The target is a transcriptional regulator from Herbaspirillum, possibly a single domain of it.

Target sequence: MTLIDYLNSVPMDRRAALAAYCETSFDYLRQIGYGNRPCSPLIAVCLERASQGLITRKDLFPNDWARLWPELDDKQD

Starting nanobody, numbered sequentially: QVQLQESGGGLVQAGGSLRLSCAASGSSIRNDVVGWYRQAPGKQREFVAISLLGKTGYAGSVKGRFTISRDNAKNTVYLQMNSLEPEDTAVYYCNVETRLVNYWGQGTQVTVSA

Modelled complex:
Amino acid sequence: MTLIDYLNSVPMDRRAALAAYCETSFDYLRQIGYGNRPCSPLIAVCLERASQGLITRKDLFPNDWARLWPELDDKQD
Amino acid sequence: QVQLQESGGGLVQAGGSLRLSCAASGSSIRNDVVGWYRQAPGKQREFVAISLLGKTGYAGSVKGRFTISRDNAKNTVYLQMNSLEPEDTAVYYCNVETRLVNYWGQGTQVTVSA
Repeated sequence: MTLIDYLNSVPMDRRAALAAYCETSFDYLRQIGYGNRPCSPLIAVCLERASQGLITRKDLFPNDWARLWPELDDKQD
Repeated sequence: QVQLQESGGGLVQAGGSLRLSCAASGSSIRNDVVGWYRQAPGKQREFVAISLLGKTGYAGSVKGRFTISRDNAKNTVYLQMNSLEPEDTAVYYCNVETRLVNYWGQGTQVTVSA
């Protein structure tokens, strides 16, 4: 699922809640999804938590997540 | 299943305070997204406050006046509302979002008189 697909799925009355939790605006989240603005690690953590894993830190940092969050690198079972 | 019961609403004069409670039963909500929303007559329901894993967020219109909190031992969510204004008049709803379902309370009326 892309960030844009997730954001479009958020009910209108929940969009302000998501933005407030991420300490940003909903429009800024859309700009990240379109590739017009960089995602910060803070926003990535907040999006993962608020989406309950529908969008992950790995999704948002595909090249860097293992360096940023080594605890996510599950090479066992 | 989670069932939510709000309480603590009422009539208060402008400048006053109220504390809303939302008691959850059925299962623990400690790891769930919890929030407060409100709906004034003739308006759409709007976001007030959110809490998840020790981090909170607020609508701009209530920031600095309202505080969301939890007591996980009592499985209860609170909204402390200070410096109330007539425009805060609404039915206030508690919300819990689990991975499976969104749960809503039936609401508690808050009326702020001038």

Nothing here is measured: all structures and binding effects are computational predictions.

## Mutant 1: I50L and G57Q

Consider I50L with G57Q, both in CDR2, where I50 rests against target A17 and Y21 and G57 grazes target A20. Relative to the starting design, our first baseline, predicted affinity is sharply lowered. No reliable pose emerges. Glutamine may crowd the target helix, or leucine may fit poorly.

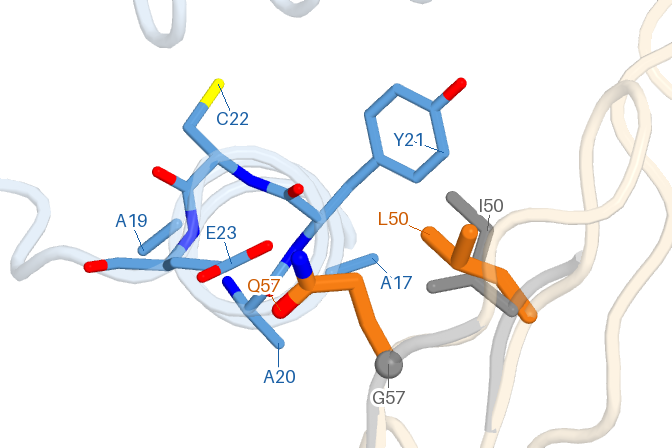
G57Q and I50L laid onto the earlier pose near target A17, A20 and Y21, with old side chains gray, new ones orange and target residues blue. In every panel, a dashed line is a polar contact in that particular model; only those that persist from model to model count as bonds in the text.

## Mutant 2: Y58M and T98I

Y58 in CDR2 brushes target A20, and T98 in CDR3 brushes target Q52. Under Y58M with T98I, interaction is predicted to be favoured, and both join the baseline. M58 remains peripheral and I98 has no lasting contact. Binder L100 now packs against target Q52, while binder Y37 loses its hydrogen bond to target R14. The benefit may be indirect, through loop shape.

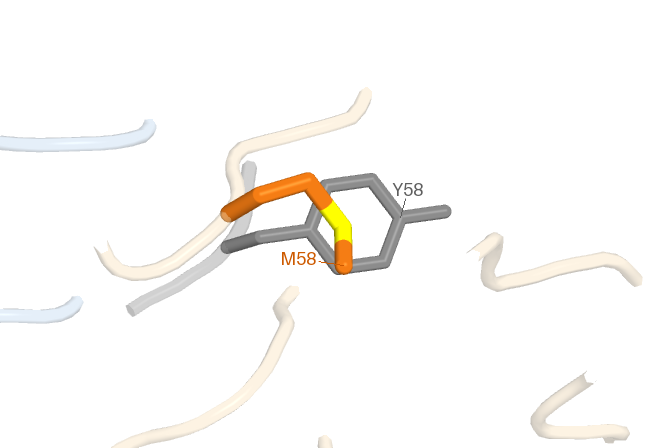
Y58M, with no target residue close enough to draw.

## Mutant 3: M58Y and E97D

M58Y restores tyrosine beside target A20, and E97D shortens a CDR3 acid that only skims target R14 and Q52 in this baseline. The mutant should bind about as well as the baseline, which stays. Y58 remains marginal, and D97 hydrogen bonds to Q52. Either both changes matter little or they cancel.

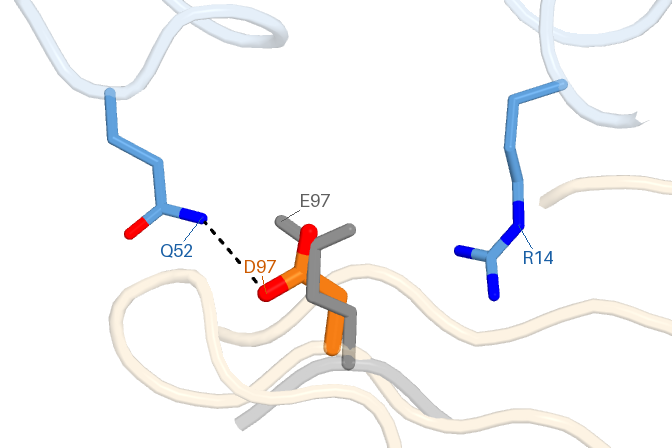
E97D with target R14 and Q52.

## Mutant 4: G57S

G57S adds a small polar side chain where glycine lightly touches target A20 and Y21. Engagement with the target likely fades, so glycine stays. S57 finds no stable contact and the pose shifts: framework F47 leaves target A16, A17 and A20 for D13, while binder I50 and L52 reach target R14 and L18. A hydroxyl may be hard to accommodate against this largely nonpolar patch.

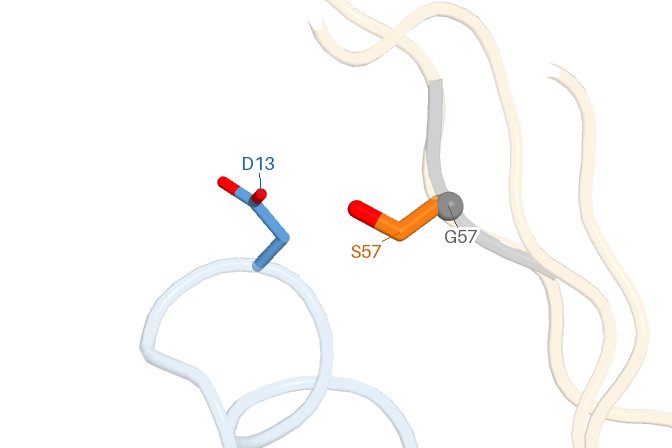
G57S with target D13, the old binder laid onto the new pose.

## Mutant 5: V33I

V33 in CDR1 has no consistent target contact. For V33I, the predicted effect on binding is favorable, and it enters the baseline. I33 packs against target A50, and binder Y37 regains its hydrogen bond to target R14. The extra carbon probably bridges a small gap to the alanine.

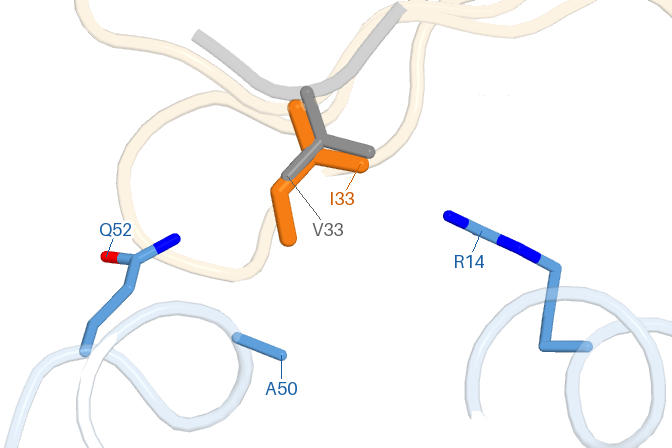
V33I with target R14, A50 and Q52.

## Mutant 6: G57A and E97D

G57A adds a methyl near target A20 and Y21, while E97D shortens an acid that now forms a salt bridge with target R14. Predicted binding is reduced, and neither is kept. Yet A57 packs against A20, D97 retains the bridge, and binder R99 gains a backbone hydrogen bond to target Q52. These contacts do not explain the decline.

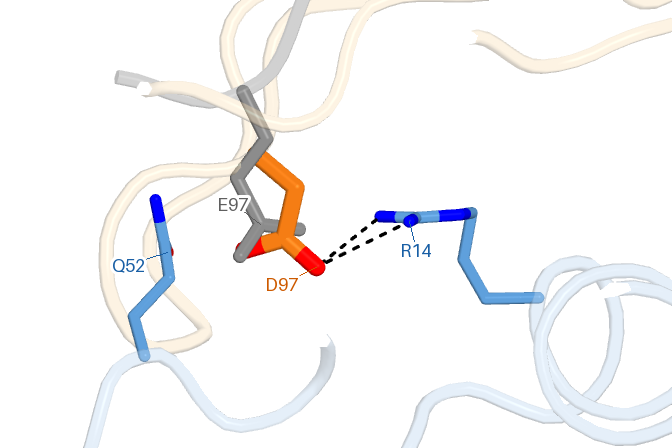
E97D with target R14 and Q52.

## Mutant 7: L52E

Consider L52E in CDR2, where leucine lies against target Y21 and R49 and hydrogen bonds to Y21 through its backbone. Predicted affinity falls far below the baseline, and leucine stays. The model finds no dependable pose. Despite the nearby arginine, this site probably needs nonpolar contact, and burying a carboxylate there would be costly.

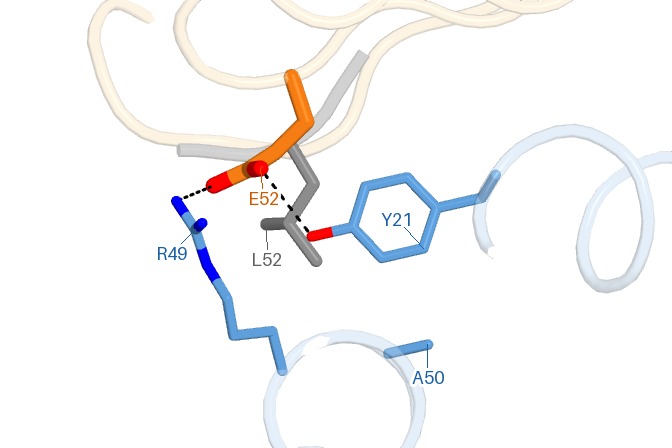
L52E with target Y21, R49 and A50.

## Mutant 8: L52V, L53D, G57A and L100H

In CDR2, L52 contacts target Y21 and R49, L53 leans on R49, and G57 grazes A20 and Y21. In CDR3, L100 now only brushes target Q52. Under L52V, L53D, G57A and L100H, interaction is predicted to be favoured, and all are carried forward.

V52 preserves leucine's contacts, D53 adds a salt bridge to R49, and A57 packs against A20 and Y21. H100 meets Q52 and L54, with a backbone hydrogen bond to Q52. Binder I33 and E97 also engage Q52, though binder I50 leaves Y21. Charge pairing and closer packing plausibly help, but no mutation can be credited alone.

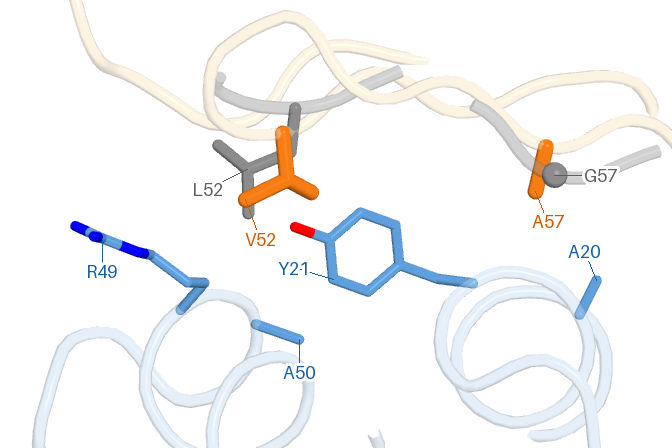
L52V and G57A with target A20, Y21, R49 and A50.

## Mutant 9: R99Y

R99Y replaces a CDR3 arginine that hardly reaches target Q52. The mutant should bind less tightly than the baseline, so arginine stays. Y99 is just as peripheral, leaving no explanation in the contacts.

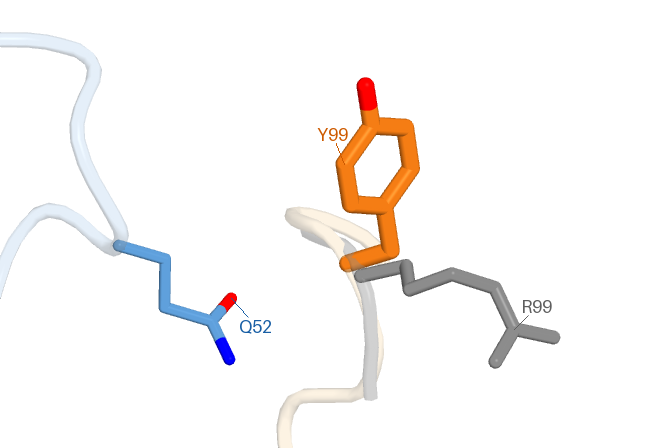
R99Y with target Q52.

## Mutant 10: I33M and M58L

I33 packs against target A50 and Q52, while M58 skims target A20. With I33M and M58L, engagement likely fades severely, and both are dropped. M33 keeps A50 but loses Q52, and L58 has no regular contact. Binder H100 and K55 lose hydrogen bonds to target Q52 and Y21, respectively. Flexible methionine may support the Q52 region less well than branched isoleucine, though M58L could also contribute.

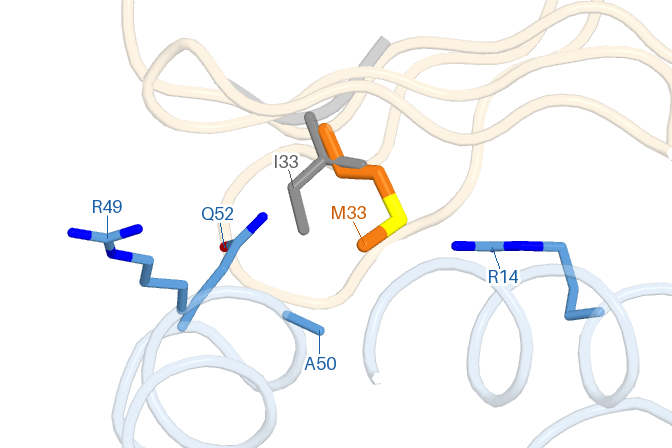
I33M with target R14, R49, A50 and Q52.

## Mutant 11: H100D

H100 lies against target Q52 and L54, its backbone hydrogen bonding to Q52. For H100D, the predicted effect is strongly unfavorable, and histidine stays. D100 scarcely reaches Q52, and binder E97 loses its hold on that residue too. A short, charged side chain probably cannot replace the ring's packing, loosening CDR3.

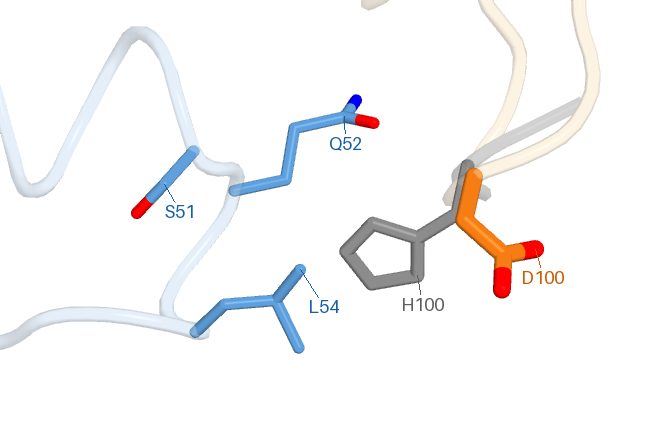
H100D with target S51, Q52 and L54.

## Mutant 12: N95K

N95K puts lysine at the base of CDR3, where asparagine just touches target R14. Predicted binding is improved, and this becomes the baseline. K95 sits near the like-charged R14, and binder Y37 and N102 lose contacts with that arginine. However, binder H100 gains a hydrogen bond to the backbone of target Q52. A better-seated CDR3 may outweigh the repulsion, but the contacts explain little.

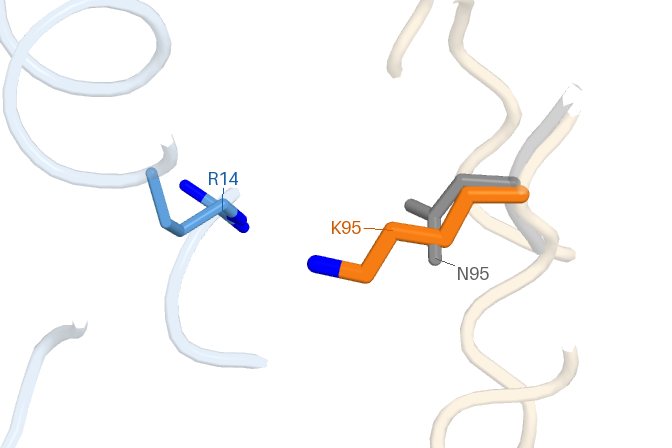
N95K with target R14.

## Mutant 13: I33Y, V52L, K95N and H100L

Consider I33Y, V52L, K95N and H100L. I33 contacts target A50 and Q52, V52 contacts Y21 and R49, K95 neighbours R14, and H100 holds Q52 and L54. Predicted affinity is greatly lowered, and the baseline stands.

Y33 trades its predecessor's partners for R14, which N95 only grazes. L52 keeps the packing but not the backbone hydrogen bond. L100 loses L54 and the bond to Q52's backbone. A weaker hold around Q52 and the removal of K95 may both contribute.

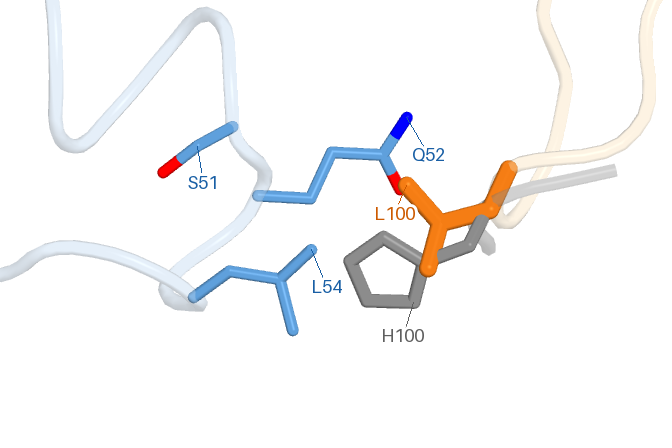
H100L with target S51, Q52 and L54.

## Mutant 14: D53G and R99K

D53 packs and forms a salt bridge with target R49, while R99 brushes target Q52. Under D53G with R99K, interaction is predicted to be heavily disfavoured, and neither is kept. Neither new residue holds a target contact, and binder A57 leaves target Y21. The lost bridge is the likeliest cause, although position 99 has also proved sensitive.

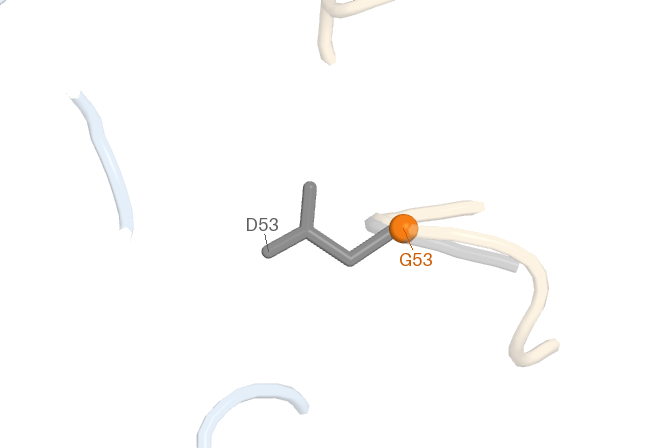
D53G, the old binder laid onto the new pose, with no target residue close enough to draw.

## Mutant 15: I33A and K95N

I33A trims the side chain resting on target A50 and Q52, and K95N removes the charge beside target R14. The mutant should bind far less tightly than the baseline, which stays. A33 only grazes Q52, and N95 only grazes R14. Binder Y37 regains R14, but binder H100 and K55 lose hydrogen bonds to target Q52 and Y21. Alanine probably leaves a gap, compounding the reversal of N95K.

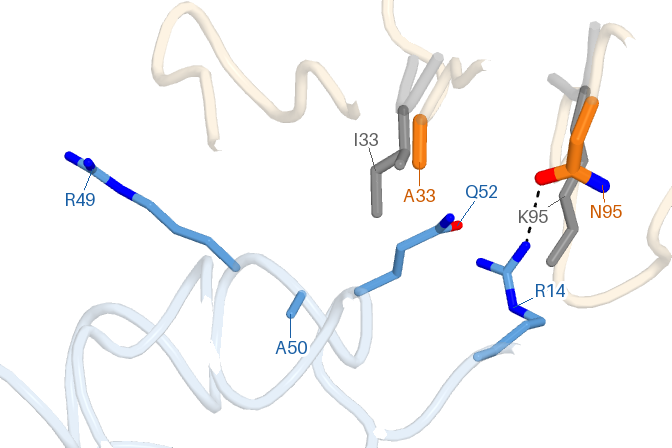
I33A and K95N with target R14, R49, A50 and Q52.

## Mutant 16: V52F and I98T

V52 contacts target Y21 and R49, and I98 skims target Q52. With V52F and I98T, engagement likely fades, and both are dropped. F52 keeps valine's contacts, and T98 gains a backbone hydrogen bond to Q52. However, binder I50 moves from target A17 to Y21, while binder K55 and A57 lose contacts with Y21. The bulky ring may displace its CDR2 neighbours, though I98T could share responsibility.

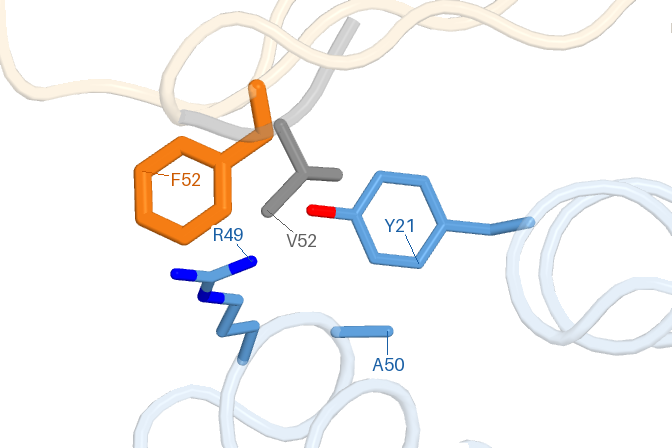
V52F with target Y21, R49 and A50.

## What the predictions favor

The best design is mutant 12, carrying V33I, L52V, L53D, G57A, Y58M, N95K, T98I and L100H. It is predicted to bind far better than the start, with a confidently modelled interface.

Final sequence: QVQLQESGGGLVQAGGSLRLSCAASGSSIRNDIVGWYRQAPGKQREFVAISVDGKTAMAGSVKGRFTISRDNAKNTVYLQMNSLEPEDTAVYYCKVEIRHVNYWGQGTQVTVSA

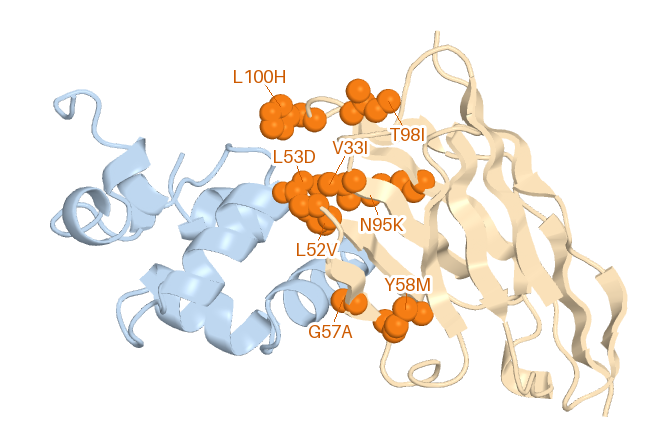
The final complex, target pale blue and binder pale orange, with side chains that differ from the start as orange spheres.

The predictions favor nonpolar packing against the target's helices: binder F47 and I50 on the A16, A17 and A20 patch, isoleucine at 33 against A50, and a modest aliphatic residue at 52 against Y21 and R49. Position 57 seems to suit only glycine or, in the right company, alanine.

Around this core, they favor complementary charges, pairing binder R45, D53, K55 and E97 with target D13, R49, E23 and R14, respectively. Histidine at 100 anchors CDR3 on target Q52 and L54. K95 and R99 are also preferred, for reasons the contacts leave unclear.

The models argue against glutamate at 52, aspartate at 100, serine at 57 and tyrosine at 99. Combined mutants suggest, less firmly, avoiding glutamine at 57, phenylalanine at 52, loss of the acid at 53, and alanine, methionine or tyrosine at 33.